# Reading a nanobody interface on a GSKIP domain protein

The nanobody in this tutorial covers a surface made of a helix near the target's N terminus, a central patch of strands, loops and a short helical stretch, and a helix near the C terminus. The target is a GSKIP domain-containing protein from Triatominae, the kissing bugs.

Target sequence: MDDNSPEHDWRAEAAAVVQDVQELVKDISVSSDLQSSNKVIFLNLTTLENNSFTVELSTLGFRIVGSAHNSVNEITSYDQHYYDTPYALLSKVSQSFHERLSSCLAEKLLALGE

Starting nanobody: EVQLVESGGGLVQPGGSLRLSCAASGFLIKFYLMSWVRQAPGKGLEWIGRITPEGDTLYNPSLKSLVTISRDNSKNTLYLQMNSLRAEDTATYYCARLPLMYSLLAGNSLDAMQYWGQGTTVTVSS

In silico complex, binder last:
Amino acid sequence: MDDNSPEHDWRAEAAAVVQDVQELVKDISVSSDLQSSNKVIFLNLTTLENNSFTVELSTLGFRIVGSAHNSVNEITSYDQHYYDTPYALLSKVSQSFHERLSSCLAEKLLALGE
Amino acid sequence: EVQLVESGGGLVQPGGSLRLSCAASGFLIKFYLMSWVRQAPGKGLEWIGRITPEGDTLYNPSLKSLVTISRDNSKNTLYLQMNSLRAEDTATYYCARLPLMYSLLAGNSLDAMQYWGQGTTVTVSS
Repeated sequence: MDDNSPEHDWRAEAAAVVQDVQELVKDISVSSDLQSSNKVIFLNLTTLENNSFTVELSTLGFRIVGSAHNSVNEITSYDQHYYDTPYALLSKVSQSFHERLSSCLAEKLLALGE
Repeated sequence: EVQLVESGGGLVQPGGSLRLSCAASGFLIKFYLMSWVRQAPGKGLEWIGRITPEGDTLYNPSLKSLVTISRDNSKNTLYLQMNSLRAEDTATYYCARLPLMYSLLAGNSLDAMQYWGQGTTVTVSS
């Protein structure tokens, strides 16, 4: 399924994802080692539990493609699933995610919509 | 550049139906919480409802029977279907993007909306 523009800026989309997710994980960043394109980009994720993953982002959504940073590991079967959001992916791979999300949301509501 | 552009407003007779569109650019709506809000002349903003990335909808209870929110992710477009329109439904209708974190809530935090469209005006005239 194509995007709704002549050429989607996946680097900008990935940057927005990093900004949305960074306080909910130990670390997340755009991979500089894995080749990206106008159709797909890769993120390096470290969960609150110190587990590392490589995540593929495309119009299909978010998919775990590796069990380490900068790594595409074809043998991991649960990574065939496309998640609609980074939150859905994190709910699967980070036991502390939901509690951290609730805490962060409470903080933002107290700060009055920032 | 993020943009939201509403369309489909206009003059409609009471009892009529109308479908509004919100074309998004600069981001994929499938990844965000998207909402509809309206403002009647001389009144404050009234939240209508929202749709989550998973496709789950939630509506203002006072409007629930009159409206349906949907989207077409392939066209990056959000829709508002309105039925049985009345004079009190005369308003400027806006779509807005909310941070994904707010999907744990109803999504009616108007102060948390990141981007707003310019609005499209619906006039229900007897």

Every structure here is a computational prediction, and every outcome is calculated from the modelled interface, not measured. Residues are numbered sequentially along each chain, without an antibody numbering scheme, and CDR1, CDR2 and CDR3 are the nanobody's binding loops. Each candidate makes its swaps in the reference, meaning the best nanobody so far, and is compared with it.

## Met101 to Arg, Ser109 to Asp

Could swapping Met101 to Arg and Ser109 to Asp in CDR3 weaken the interaction? Yes, predicted binding falls sharply.

Met101 lies against the target's Tyr87, Leu101, Leu105 and Lys108, while Ser109 only grazes target Leu109. The candidate has no reliable pose, but a positive charge plausibly fits badly among leucines and beside a lysine.

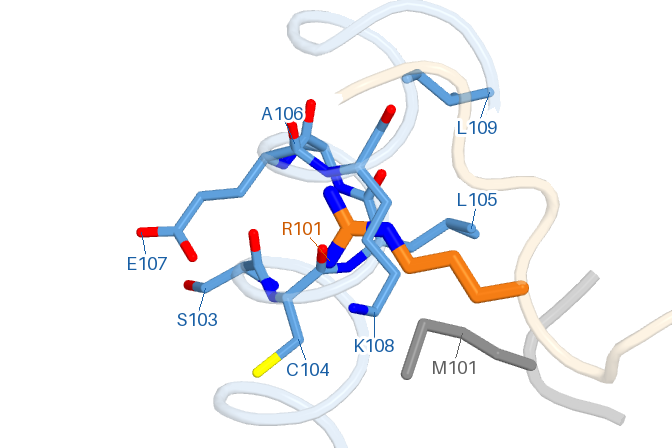
Met101 to Arg is laid onto the reference pose, with the old side chain gray, the new one orange, and target residues including Leu105 and Lys108 blue. Each close-up shows one of several predicted models, with close polar atoms joined by dashes; the text counts only contacts that most of the models share.

## Met101 to Ile, Ser109 to Asn

After Met101 to Ile and Ser109 to Asn, how well does the nanobody bind? Probably better than before, and this candidate becomes the reference.

Ile101 keeps the backbone hydrogen bond to target Tyr87 and trades packing against that ring for contact with target Cys104. Asn109 remains peripheral. A branched hydrophobic side chain may suit the C-terminal helix, though either swap could contribute.

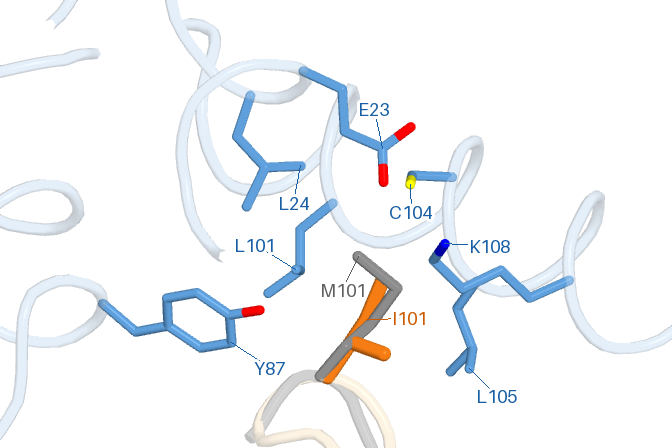
Met101 to Ile is shown among target Tyr87, Leu101, Cys104, Leu105 and Lys108.

## Tyr32 to Trp, Tyr102 to Phe

Would Tyr32 to Trp in CDR1 and Tyr102 to Phe in CDR3 be worth keeping? Yes, predicted binding improves, and both carry forward.

Tyr32 hardly reaches the N-terminal helix, whereas Trp32 hydrogen-bonds to target Glu13 and rests on Ala16, Val17 and Asp20. Phe102 retains contact with target Leu105 and Leu112 and adds Lys108. The binder's Leu100 also gains a backbone hydrogen bond to target Asp20. Together, the swaps appear to seat both loops more closely.

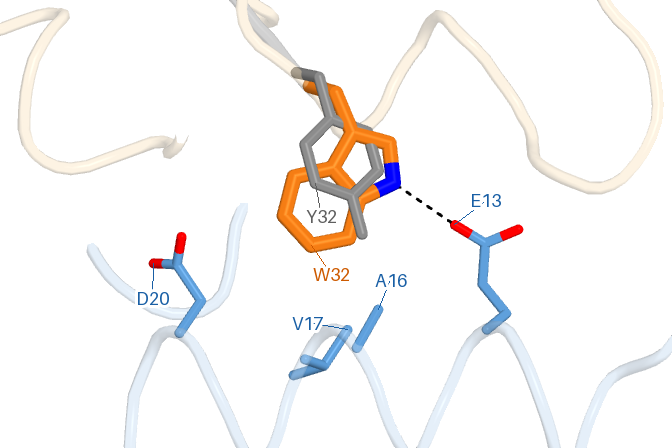
Tyr32 to Trp appears beside target Glu13, Ala16, Val17 and Asp20.

## Leu28 to Phe, Leu104 to Ile

Could Leu28 to Phe in CDR1 and Leu104 to Ile in CDR3 loosen the complex? Yes, they likely weaken it greatly, so the reference stands.

Phe28 preserves leucine's contacts with target His8, Trp10 and Glu13 and adds Thr59. Ile104 touches target Leu101 and Leu105 as its predecessor does. These contacts do not explain the loss.

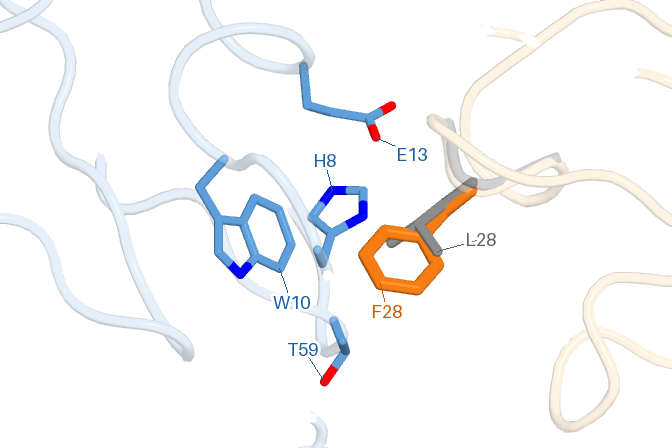
Leu28 to Phe is drawn with target His8, Trp10, Glu13 and Thr59.

## Leu28 to Gln, Lys30 to Glu

How well does the nanobody bind after Leu28 to Gln and Lys30 to Glu in CDR1? Probably far less well.

In the reference, Leu28 leans on target His8 and Trp10, and Lys30 donates a hydrogen bond to the backbone of target Thr59. The candidate cannot be placed with confidence. Glutamine may cover the rings poorly, and a charged glutamate cannot replace lysine as a donor.

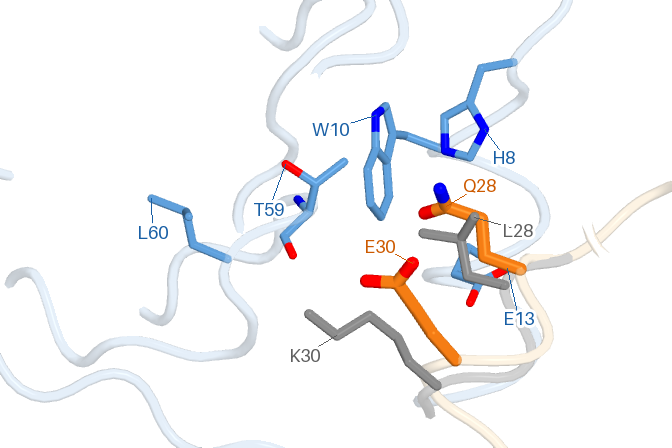
Leu28 to Gln and Lys30 to Glu are shown near target His8, Trp10 and Thr59.

## Leu28 to Ser, Ile101 to Glu

If Leu28 to Ser and Ile101 to Glu were adopted, would they be worth keeping? No, computed binding declines steeply.

No dependable pose emerges. Serine is probably too small to replace leucine against target His8 and Trp10, while glutamate would bring a charge to the greasy patch around target Leu101 and Leu105.

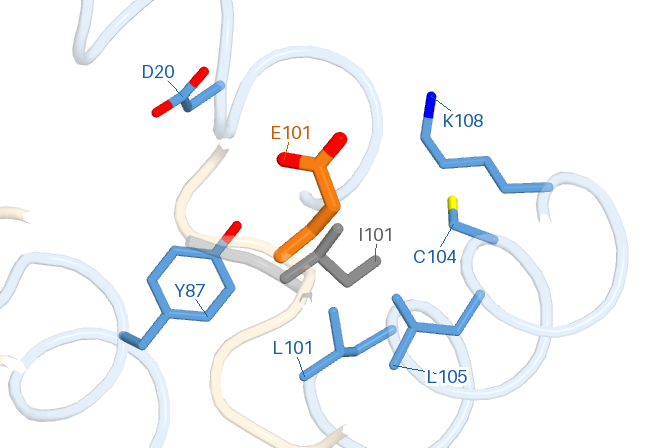
Ile101 to Glu appears with target Tyr87, Leu101, Cys104, Leu105 and Lys108.

## Pro99 to Ala, Leu100 to Val

Might Pro99 to Ala and Leu100 to Val in CDR3 weaken binding? Yes, a large loss is predicted.

Pro99 only brushes target Asp20, but Leu100 bonds to it through the backbone and nestles against target Thr85, Pro86 and Tyr87. The new pose is uncertain. Losing proline may relax the loop, and the shorter valine may not reach as far.

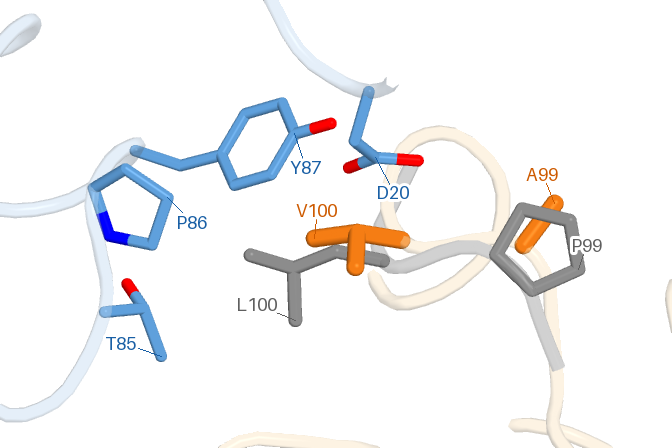
Pro99 to Ala and Leu100 to Val are drawn beside target Asp20, Thr85, Pro86 and Tyr87.

## Pro53 to Thr, Leu100 to Phe

After Pro53 to Thr in CDR2 and Leu100 to Phe in CDR3, how does binding compare? It is probably much weaker.

Both original residues touch target Thr85, so the swaps alter one patch from two loops. With no trustworthy pose to inspect, a reshaped CDR2 and an oversized ring at position 100 are both possible causes.

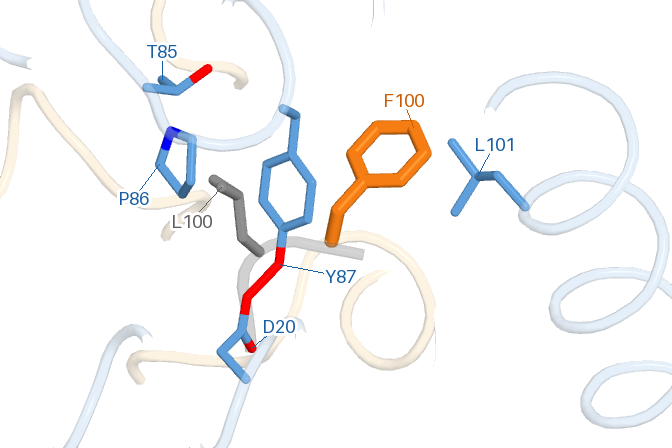
Leu100 to Phe is shown with target Asp20, Thr85, Pro86, Tyr87 and Leu101.

## Trp32 to Lys, Leu100 to Tyr

Would Trp32 to Lys and Leu100 to Tyr earn a place in the design? No, modelled binding is far worse.

Lys32 forms a salt bridge with target Asp20 but gives up tryptophan's packing and its hydrogen bond to target Glu13. Tyr100 keeps target Tyr87 while losing Thr85, Pro86 and the backbone bond to Asp20. A new charge pair apparently cannot repay so much lost fit.

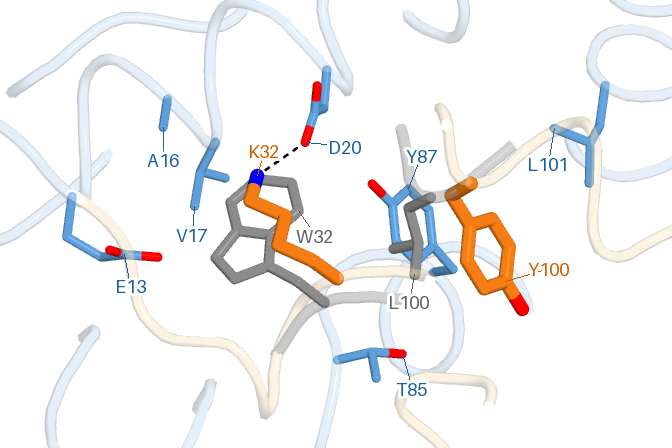
Trp32 to Lys and Leu100 to Tyr appear among target Glu13, Val17, Asp20 and Tyr87.

## Arg97 to Ser, Leu105 to Thr

Could Arg97 to Ser and Leu105 to Thr in CDR3 weaken the interaction? Yes, likely by a wide margin.

The binder's Leu105 touches the target's Leu105 and Leu109. Threonine holds only the former, although binder Phe102 picks up the latter. Ser97 loses arginine's faint contact with target Ala16. The cost may come from poorer hydrophobic coverage, or from a role of Arg97 in supporting the loop.

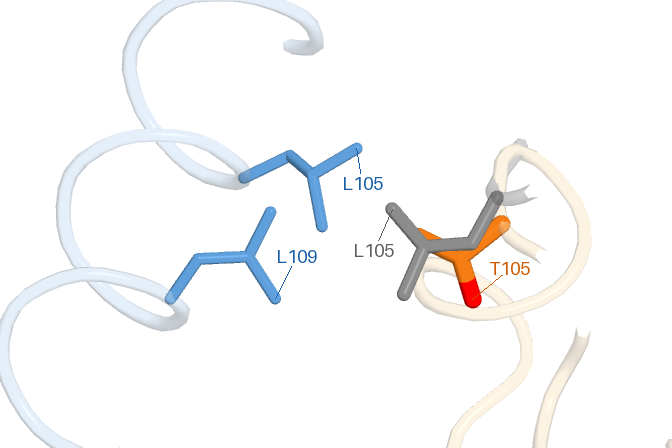
The binder's Leu105 to Thr swap is drawn against target Leu105 and Leu109.

## Phe31 to Val, Glu54 to Gln

With Phe31 to Val in CDR1 and Glu54 to Gln in CDR2, how well does the nanobody bind? Probably much less well than the reference.

Phe31 fits among target Trp10, Glu13, Leu57, Gly61 and Phe62, whereas Glu54 just skims target Thr85. The candidate finds no convincing pose, perhaps because valine cannot fill the space the ring occupies.

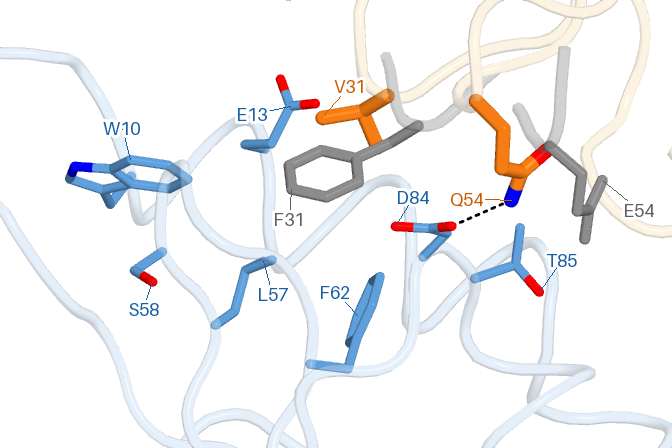
Phe31 to Val and Glu54 to Gln are shown with target Trp10, Leu57, Phe62, Asp84 and Thr85.

## Lys30 to Arg, Asp111 to Ala

If Lys30 to Arg in CDR1 and Asp111 to Ala in CDR3 were adopted, would they be worth keeping? Yes, predicted binding improves, making this the reference.

Arg30 keeps the hydrogen bond to the target's Thr59 backbone, adds one to its Leu60 backbone, and forms a salt bridge with its Asp84. Binder Ile101 also regains packing against target Tyr87. Ala111, like the aspartate, scarcely meets target Leu112. Arginine's broad charged tip can engage several acceptors at once, a plausible benefit, though removing the aspartate may also help.

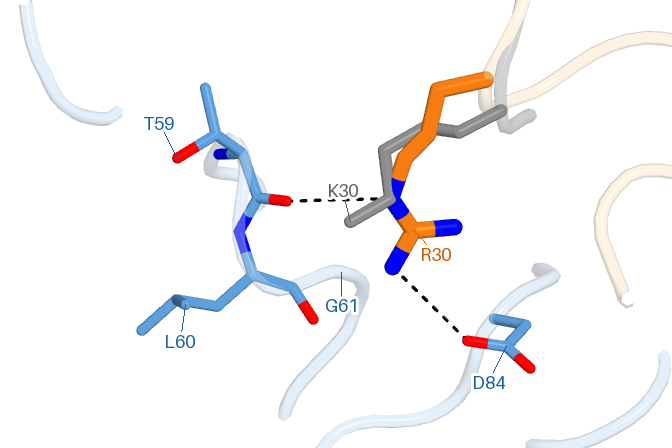
Lys30 to Arg appears beside target Thr59, Leu60, Gly61 and Asp84.

## Trp32 to Leu, Glu54 to Ile

Might Trp32 to Leu and Glu54 to Ile weaken the nanobody's hold? Yes, the expected loss is large.

The pose is unresolved. Leucine offers less surface than tryptophan to target Ala16, Val17 and Asp20, and its side chain cannot hydrogen-bond to target Glu13. Isoleucine may also be a poor neighbor for target Asp84, which Glu54 now touches in the reference.

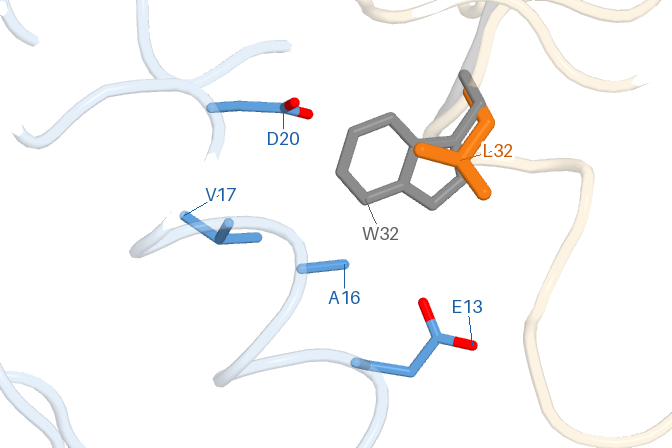
Trp32 to Leu is drawn with target Glu13, Ala16, Val17 and Asp20.

## Glu54 to Asn, Ala111 to Trp

After Glu54 to Asn and Ala111 to Trp, how well does the nanobody bind? Probably less well than before.

The shorter Asn54 nearly loses contact with target Asp84, while Trp111 settles against target Leu112, which alanine hardly reaches. Either that added packing fails to offset the loss in CDR2, or the bulky ring may carry its own cost.

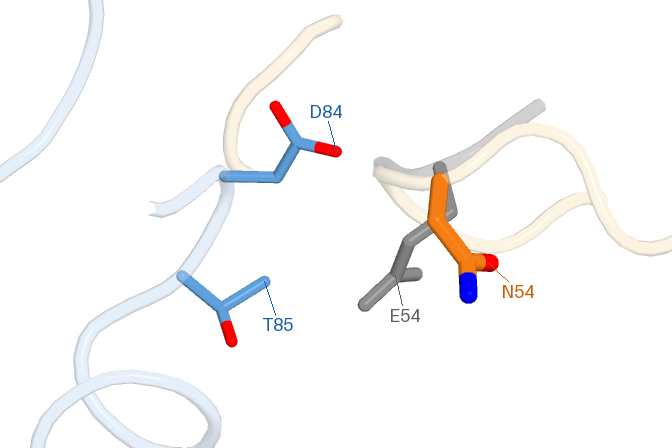
Glu54 to Asn is shown next to target Asp84 and Thr85.

## Leu100 to Lys, Ala111 to Trp

Would Leu100 to Lys and Ala111 to Trp be worth adopting? No, predicted binding drops heavily.

No pose is reliable enough to show new contacts. Although target Asp20 is nearby, lysine would place a charge where leucine meets target Pro86 and Tyr87, which may be costly. Trp111 could share the blame.

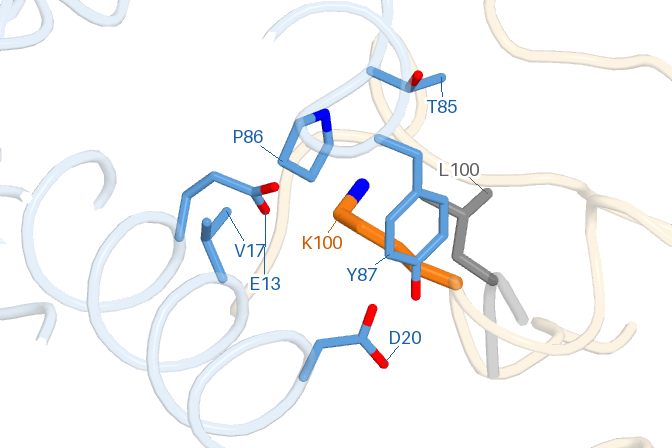
Leu100 to Lys appears among target Glu13, Asp20, Pro86 and Tyr87.

## Glu54 to Tyr, Leu100 to Phe

Could Glu54 to Tyr and Leu100 to Phe weaken the interaction? Yes, they likely weaken it severely.

Tyr54 lies against target Asp84 and Thr85 and hydrogen-bonds to the latter. Phe100, however, retains only target Tyr87, losing Thr85, Pro86 and the backbone bond to Asp20. Binder Ile101 also loses its packing on Tyr87, suggesting that the larger ring displaces this stretch of CDR3.

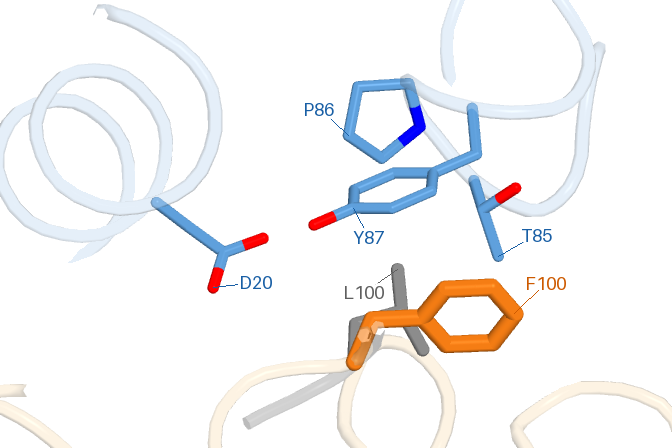
Leu100 to Phe is drawn beside target Asp20, Thr85, Pro86 and Tyr87.

## Arg30 to Trp, Ala112 to Ile

How does binding fare after Arg30 to Trp in CDR1 and Ala112 to Ile in CDR3? Probably far worse than before.

Ala112 only grazes target Leu112, while Arg30 links the target's Thr59, Leu60 and Asp84. The candidate's placement is uncertain, but tryptophan cannot supply the salt bridge and is unlikely to reproduce the hydrogen bonds.

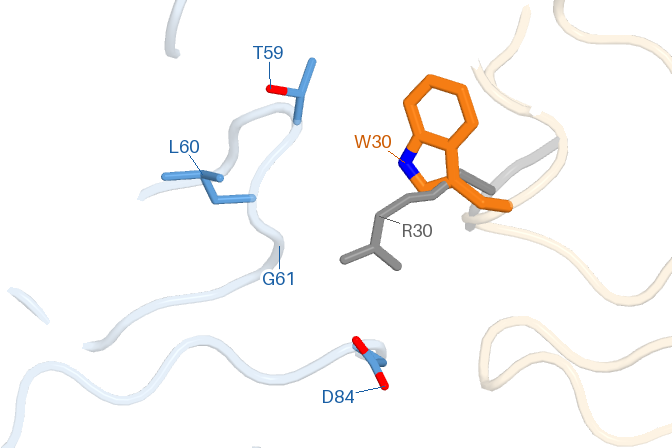
Arg30 to Trp is laid onto the reference pose near target Thr59, Leu60, Gly61 and Asp84.

## What this target wants from a binder

The best design carries Lys30 to Arg, Tyr32 to Trp, Met101 to Ile, Tyr102 to Phe, Ser109 to Asn and Asp111 to Ala. It is predicted to bind far better than the starting nanobody, with a confidently modelled interface.

Final nanobody: EVQLVESGGGLVQPGGSLRLSCAASGFLIRFWLMSWVRQAPGKGLEWIGRITPEGDTLYNPSLKSLVTISRDNSKNTLYLQMNSLRAEDTATYYCARLPLIFSLLAGNNLAAMQYWGQGTTVTVSS

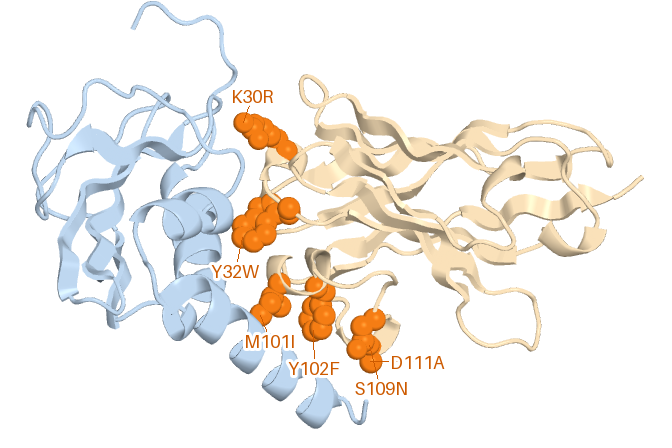
The final complex shows the target in pale blue and the binder in pale orange, with side chains that differ from the start as orange spheres.

Because the swaps come in pairs, preferences at single positions are inferences. In CDR1, the predictions favor leucine at 28 against target His8 and Trp10, and arginine at 30 for the target's loop backbone and Asp84. They also favor large aromatics: phenylalanine at 31 between helix and strands, and tryptophan at 32 to combine packing with a hydrogen bond.

In CDR3, they favor leucine at 100, where candidates with smaller, aromatic or charged replacements all fare much worse. The binder's hydrophobic Ile101, Phe102, Leu104 and Leu105 cover the target's leucine-rich C-terminal helix, while its Pro53 and Glu54 support the interface at target Thr85 and Asp84.

The predictions argue against charges at binder positions 100 and 101, against small or polar replacements for the hydrophobic anchors, and against gaining a contact at the edge while giving up the fit at the center.